Mutations of a minibinder against a putative restriction endonuclease domain

A lone tryptophan marked the binding site on this target, a putative restriction endonuclease domain-containing protein from Streptomycetaceae. The site also took in a largely hydrophobic N-terminal strand, the polar stretch following it, and the C-terminal loop. All structures and binding outcomes described here were predicted in silico, and none was measured.

Target sequence: MLVVEIVSKSNPETDYQNKVRDYAAMGIPLYLLVDPREGTGIVYSQPGYASREKFVFGDTVLVGPWSIDTSGLLTYA

Starting binder, 83 residues: MSKKQREMKEQVRFEVQAVRLLIEAGVGPIYFNNKSNPEYMRKEQELIDEYARRIRKTKSKKEKDRLYDELERELEKAVDELI

Modelled complex:
Amino acid sequence: MLVVEIVSKSNPETDYQNKVRDYAAMGIPLYLLVDPREGTGIVYSQPGYASREKFVFGDTVLVGPWSIDTSGLLTYA
Amino acid sequence: MSKKQREMKEQVRFEVQAVRLLIEAGVGPIYFNNKSNPEYMRKEQELIDEYARRIRKTKSKKEKDRLYDELERELEKAVDELI
């Protein structure tokens, strides 16, 4: 199970920090946070989200058993 | 159209591109959860699930592209109705 979130222009950073905590507590095994403002993201995995791998768009990132080419992700203008 | 609706429709484009990349990488169930509106979030998930199922069964790239475009339009309609 993978939860994906796209950071919006208007949401405050603290909302995403709360979601990271909440998803970890729910036992969601994989959380992919995509930030089109900076062209970056974070892969949260392992219990308690002990693994937090940052990436930039264009990287190939490992999300669980899947290898994702992130070069197609869009950025805000 | 409100400013919130316009921003959400822009975000739909980004979500559909992410869905495409994840499906093409072979990712299984995909859940989006970055909305405060429960009705929209439920509808969004129903649409993503429905289109992912159809796209995974389709072999034609042209038909897959059409289905991703249709998903984007259906999500924009959901923004109009629920946001």

The binder's strand, Tyr31 to Asn33, paired with the backbone of target Leu2 and Val4. Its first helix laid Phe14 against target Ile6, Pro36 and Leu74 to Tyr76, while Gly26 and Val27 in the following loop met the target's Trp66. All mutations were made in the binder.

The first mutant was Ala25→Met/Asn33→Val. Ala25 had rested on target Ile68, and Asn33 had paired with target Val4 and hydrogen-bonded to Tyr23. Predicted affinity decreased. Met25 only grazed target Trp66 and Ser67, while Val33 kept the strand pairing and lay against target Val3 but let go of Tyr23. Losing either the Ile68 or the Tyr23 contact could have been responsible.

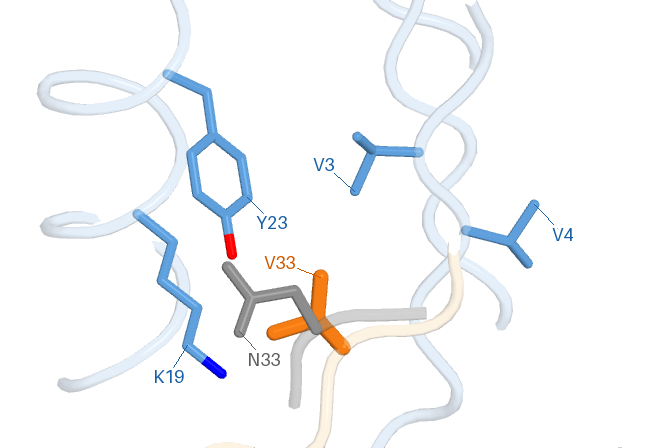
Asn33→Val is shown with the old side chain in gray, the new one in orange, and target Val3, Val4, Lys19 and Tyr23 in blue. Dashes in these pictures mark polar contacts in a single prediction; some don't hold up in repeat predictions, and the text doesn't count them.

Asn33→Gln/Lys35→Asp again replaced the partner of target Tyr23, along with a loop lysine that had skimmed target Lys19. This mutant outperformed the starting design in silico and became the current lead. Gln33 retained hydrogen bonds to target Val4 and Tyr23 and lay against Glu5. Asp35 formed a salt bridge with target Lys19 and a hydrogen bond to Asn11, though it also sat near the target's acidic Glu5 and Asp15. Reversing the charge beside Lys19 plausibly helped, but neither mutation was tested alone.

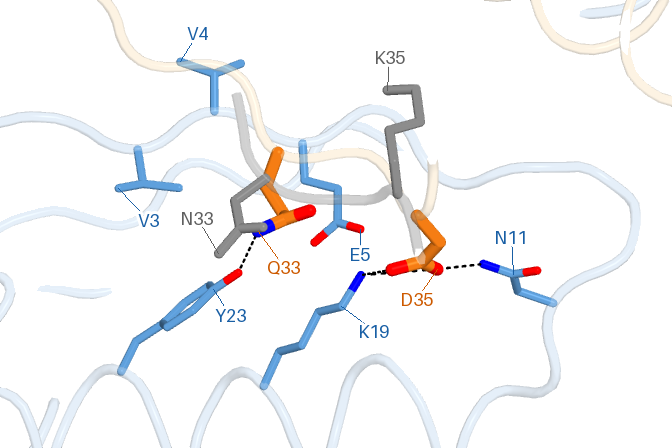
Asn33→Gln/Lys35→Asp is shown with target Val4, Glu5, Asn11, Lys19 and Tyr23.

Pro29→Asp altered a loop residue in faint contact with target Leu2. It was predicted to be neutral and was not kept. The aspartate merely brushed target Met1 and Leu2, suggesting that neither side chain contributed much.

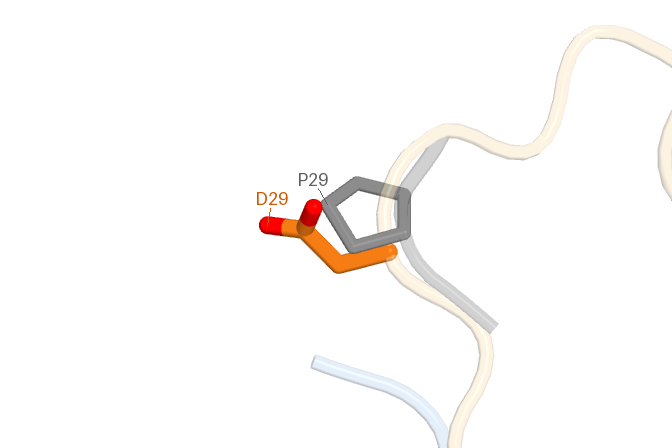
Pro29→Asp is shown with no target residue near enough to be drawn.

In Ala18→Leu/Val27→Trp, the alanine had scarcely reached target Leu73 and the valine had leaned on Trp66. The modelled interaction stayed about as strong, so the current lead stood. Leu18 met target Val4 and Leu73, and Trp27 spread over target Leu2, Leu30, Val63 and Trp66. Shifts along the helix may have offset this packing: binder Gln11 lost its hydrogen bond to target Ile6, and the salt bridge with target Lys9 passed from binder Glu10 to Glu7.

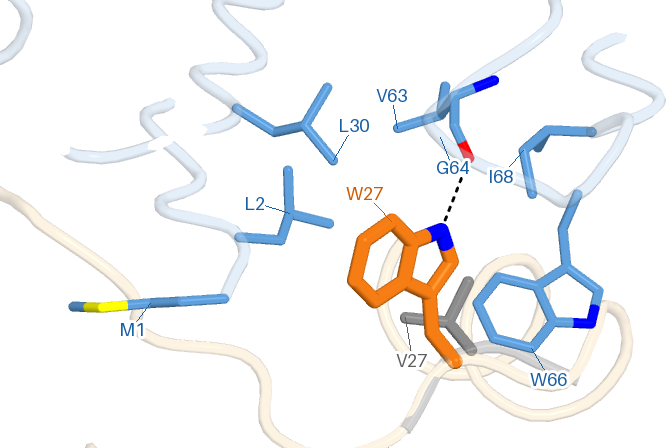
Val27→Trp appears among target Leu2, Leu30, Val63 and Trp66.

Glu15→Gln removed the charge from a helix residue that had lightly touched target Ile6. The calculation showed no clear preference, and glutamate stayed. Glutamine made the same marginal contact, so the charge appeared dispensable.

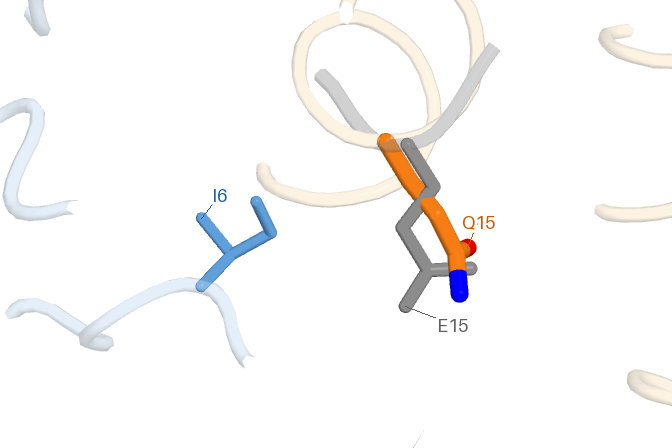
Glu15→Gln is drawn beside target Ile6.

Gln11→Ile replaced a helix residue that had lain against target Ile6 and hydrogen-bonded to its backbone. Predicted affinity increased greatly, and the mutant became the current lead. Ile11 gave up that bond and packed against target Ile6 and Ser8, while binder Gln17 moved its hydrogen bond from the backbone of target Gly72 to that of Leu74. A branched hydrophobic side chain probably suited this surface better than a flexible amide, which is costly to take out of water.

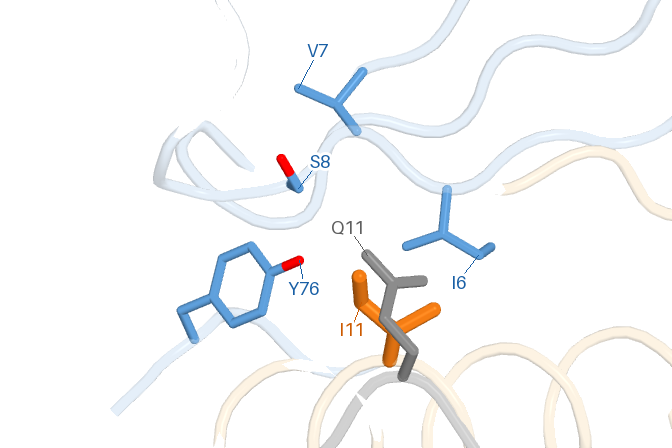
Gln11→Ile is shown with target Ile6, Val7, Ser8 and Tyr76.

Tyr31→Leu changed a strand residue that had covered target Met1 and Val3 and paired with the backbone of Leu2 and Val4. The mutant underperformed in silico. Leucine kept the same partners, but binder Gln33 lost its hydrogen bond to target Tyr23. The broad aromatic ring may have seated the strand better than leucine could.

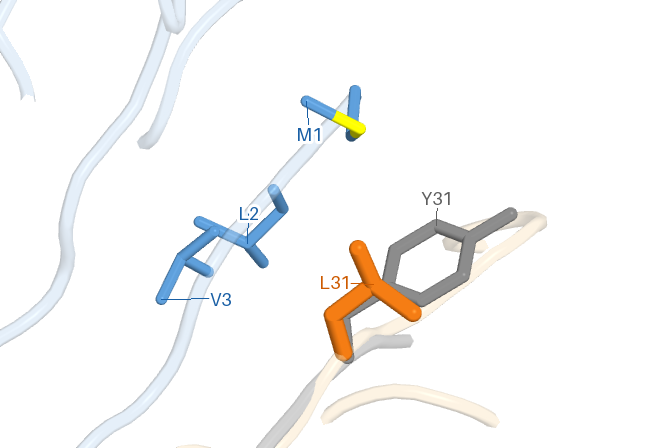
Tyr31→Leu appears alongside target Met1, Leu2 and Val3.

Phe14→Tyr/Asn34→Arg changed the ring lodged among target Ile6, Pro36 and Leu74 to Tyr76, and a loop residue then just within reach of target Glu5. The pair was strongly disfavored by the calculation. Tyr14 hydrogen-bonded to the backbone of target Thr75 but left Ile6, and Arg34 formed a salt bridge with target Glu5. Binder Gln17 and Gln33 lost their bonds to target Leu74 and Tyr23, respectively. Either larger side chain might have disturbed the fit by more than the new polar contacts repaid.

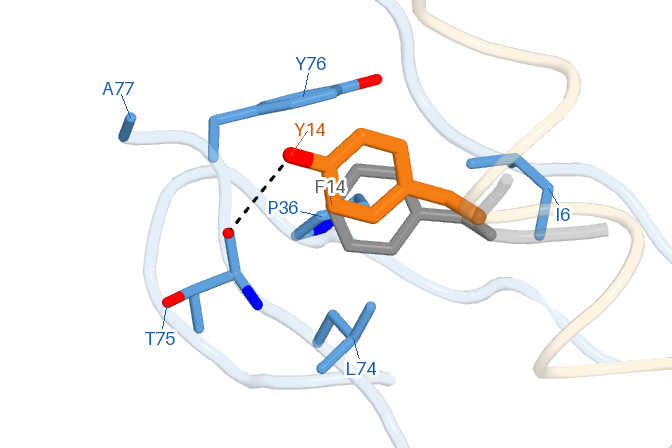
Phe14→Tyr is drawn with target Ile6, Pro36, Leu74, Thr75 and Tyr76.

Pro29→Asp, at the loop position bordering target Leu2, was tried again with Ile11 now present. Predicted affinity hardly moved, and proline was retained. Asp29 gained a backbone hydrogen bond with target Leu2 while binder Gln17 lost hold of target Leu74, changes that perhaps cancelled out.

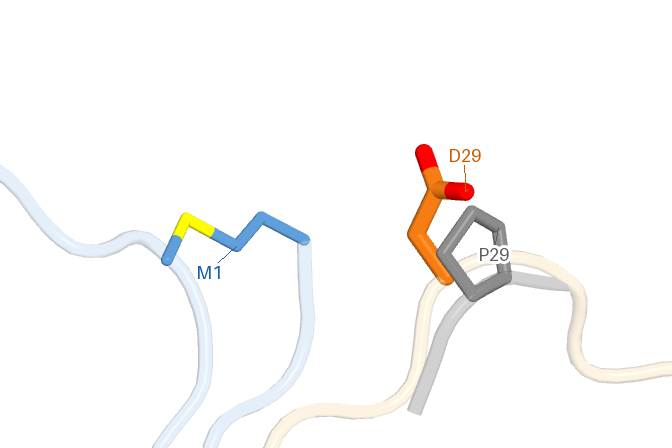
Pro29→Asp is shown near target Met1.

Glu15→Ala shortened the side chain at the edge of target Ile6. The modelled interaction got weaker. Alanine still grazed Ile6, so the local contacts did not explain the result. Farther off, binder Phe32 gained contact with target Ile6, and binder Gln33 lost its bond to target Tyr23.

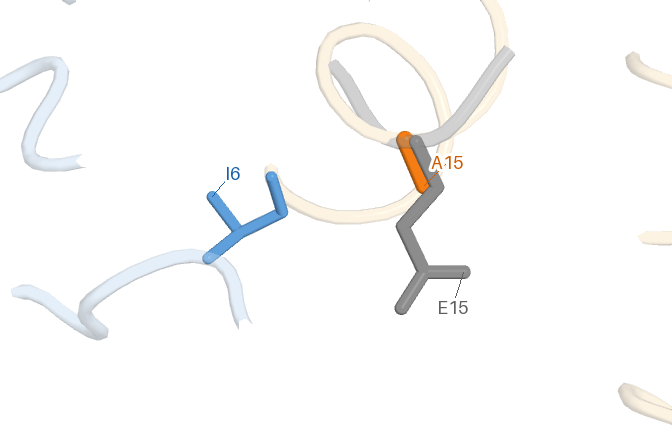
Glu15→Ala appears next to target Ile6.

Gln33→Pro replaced a strand residue that had paired with target Val4, touched Glu5 and Lys19, and hydrogen-bonded to Tyr23. It was predicted to be highly deleterious. Proline rested on target Val3 and Tyr23 without those hydrogen bonds, and binder Asp35 lost its bond to target Asn11. With no backbone NH and little conformational freedom, proline most likely broke the pairing at this end of the strand.

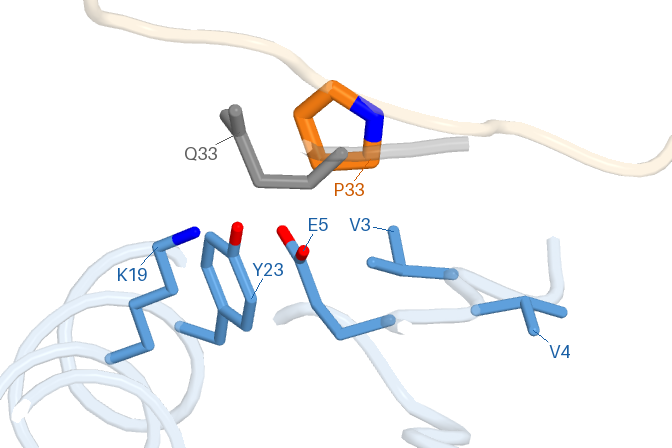
Gln33→Pro is shown with target Val3, Val4, Glu5, Lys19 and Tyr23.

Phe14→His put a different ring in the pocket lined by target Ile6, Pro36, Leu74, Thr75 and Tyr76. The mutation was predicted to be beneficial and joined the current lead. Histidine kept all those partners and added a hydrogen bond to the backbone of target Leu74. Nearby, packing against target Ile6 passed from binder Ile11 to Glu15. The compact ring seemingly offered the target's backbone a polar partner while still fitting the pocket.

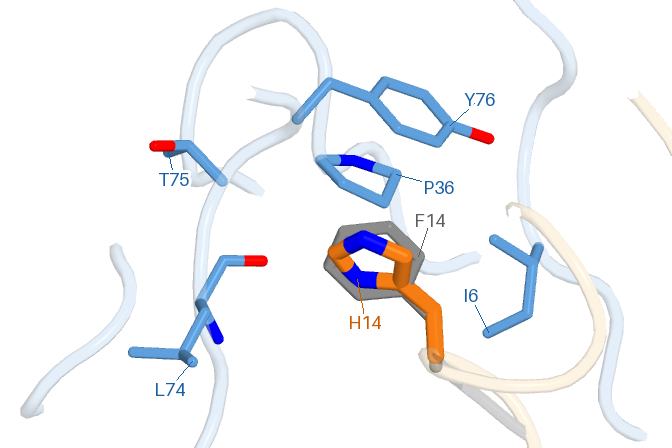
Phe14→His appears among target Ile6, Pro36, Leu74, Thr75 and Tyr76.

Ile30→Lys changed a loop residue that had made only glancing contact with target Leu2 and Val4. Predicted affinity decreased sharply. Lysine just reached Leu2, and contacts fell away elsewhere: binder His14 with target Ile6, binder Leu22 with target Ile68, and binder Gly26 with target Trp66. The isoleucine may have supported the binder's own hydrophobic packing, a role that a charged residue would fill poorly.

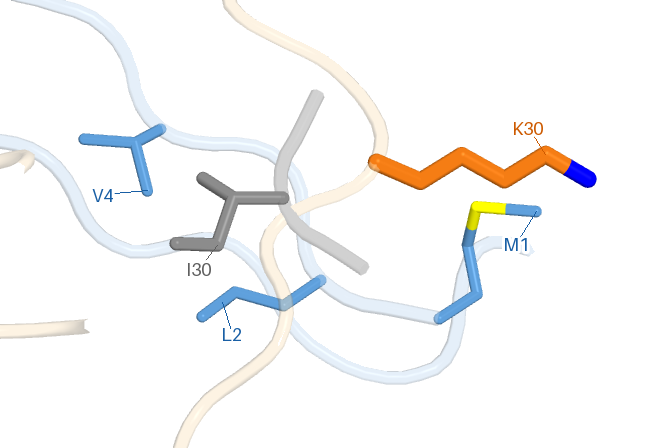
Ile30→Lys is drawn with target Met1, Leu2 and Val4.

Glu15→Trp replaced the glutamate that now lay against target Ile6. The mutant underperformed by a wide margin in silico. Tryptophan also met Ile6 but found no new partner, and binder Gln17 lost its bond to target Leu74. That loss had been tolerated with Pro29→Asp, so the contacts gave no full explanation, though crowding by the large ring was possible.

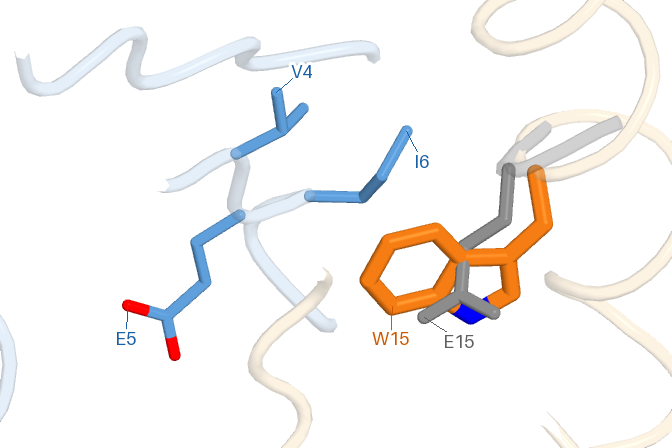
Glu15→Trp is shown beside target Val4, Glu5 and Ile6.

Phe32→Ile exchanged the strand side chain resting on target Val4. The modelled interaction was essentially unchanged, and phenylalanine stayed. Isoleucine covered Val4 too, implying that this contact did not depend on an aromatic ring.

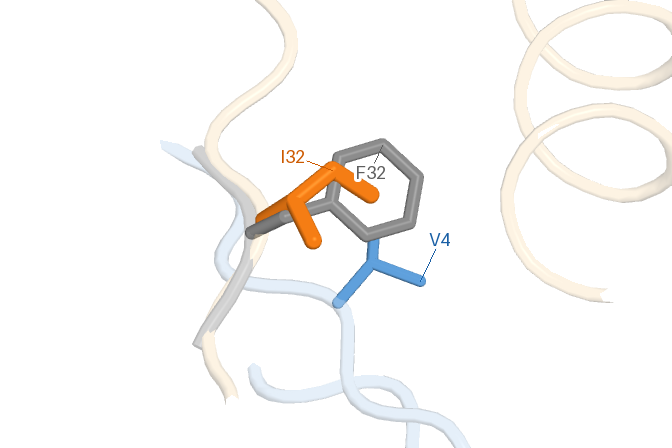
Phe32→Ile appears with target Val4.

Glu7→Asn shortened a helix residue that had hydrogen-bonded to target Ser10. It was predicted to be neutral and was not carried forward. Asparagine bonded to target Ser8 instead, apparently an even trade between neighboring serines.

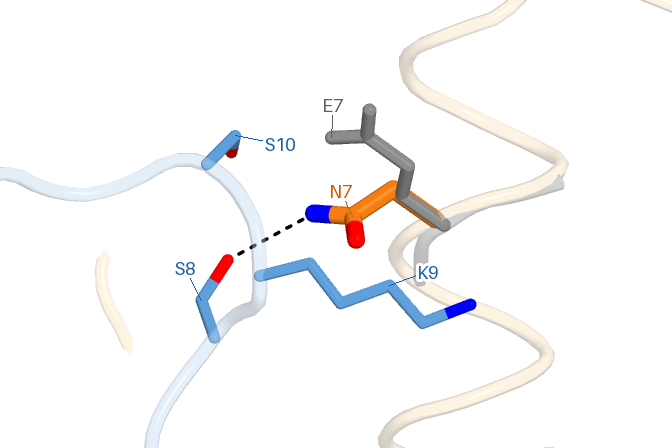
Glu7→Asn is drawn near target Ser8, Lys9 and Ser10.

Glu7→Gln/Glu10→Phe changed that same partner of target Ser10, plus a glutamate that had formed a salt bridge with target Lys9 and leaned on Tyr76. The modelled interaction got much weaker. Gln7 kept the Ser10 bond and Phe10 still touched Tyr76, but the salt bridge was gone. Binder His14 also lost contact with target Thr75, and binder Gln17 its bond to target Leu74. Since position 7 had tolerated losing its charge, Phe10 was the likelier cause, although it was never tested alone.

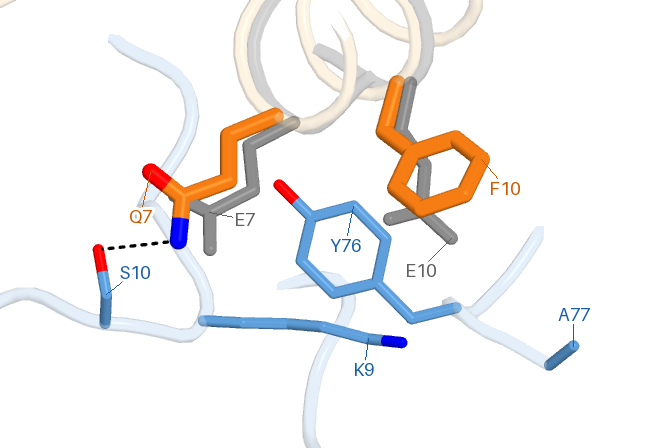
Glu7→Gln/Glu10→Phe is shown with target Lys9, Ser10, Tyr76 and Ala77.

The best design overall carried Gln11→Ile/Phe14→His/Asn33→Gln/Lys35→Asp. It far outperformed the starting binder in silico, and its interface was predicted with confidence.

Final binder: MSKKQREMKEIVRHEVQAVRLLIEAGVGPIYFQNDSNPEYMRKEQELIDEYARRIRKTKSKKEKDRLYDELERELEKAVDELI

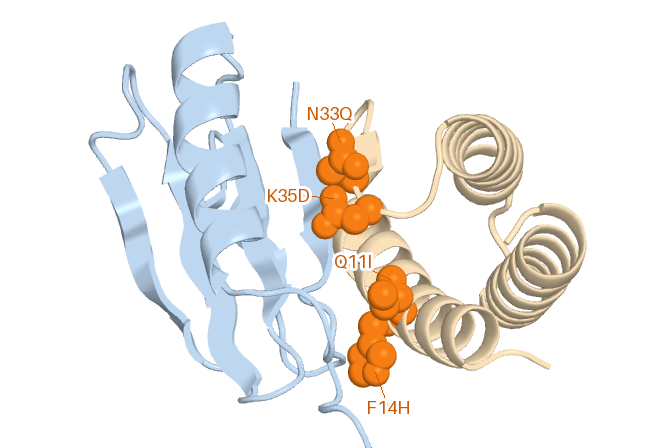
The whole final complex is shown with the target in pale blue, the binder in pale orange, and the side chains that differ from the start as orange spheres.

Against this target, the predictions favored a binder strand paired with target Leu2 and Val4, carrying tyrosine over leucine at position 31 and a hydrophobic residue, phenylalanine or isoleucine, at 32. Binder Gln33 and Asp35 were favored as a pair, offering an amide to target Tyr23 and an acid to Lys19. On the binder's helix, they favored hydrophobic isoleucine at 11 and, at 14, a compact ring able to hydrogen-bond to the backbone of target Leu74. A long polar side chain suited position 15, and an acid facing target Lys9 appeared worth keeping. Binder Leu21, Leu22, Ala25 and Val27 covered the hydrophobic stretch from target Trp66 to Leu73, where added bulk at binder positions 18 and 27 brought no predicted gain.

The calculation disfavored proline at binder position 33, lysine at 30, and alanine or tryptophan at 15. It also disfavored Met25 with Val33, Tyr14 with Arg34, and Gln7 with Phe10, each tested only as a pair. Binder positions 7 and 29 tolerated small polar replacements, but as Ile30 showed, slight contact with the target did not mean that a residue could be changed without predicted cost.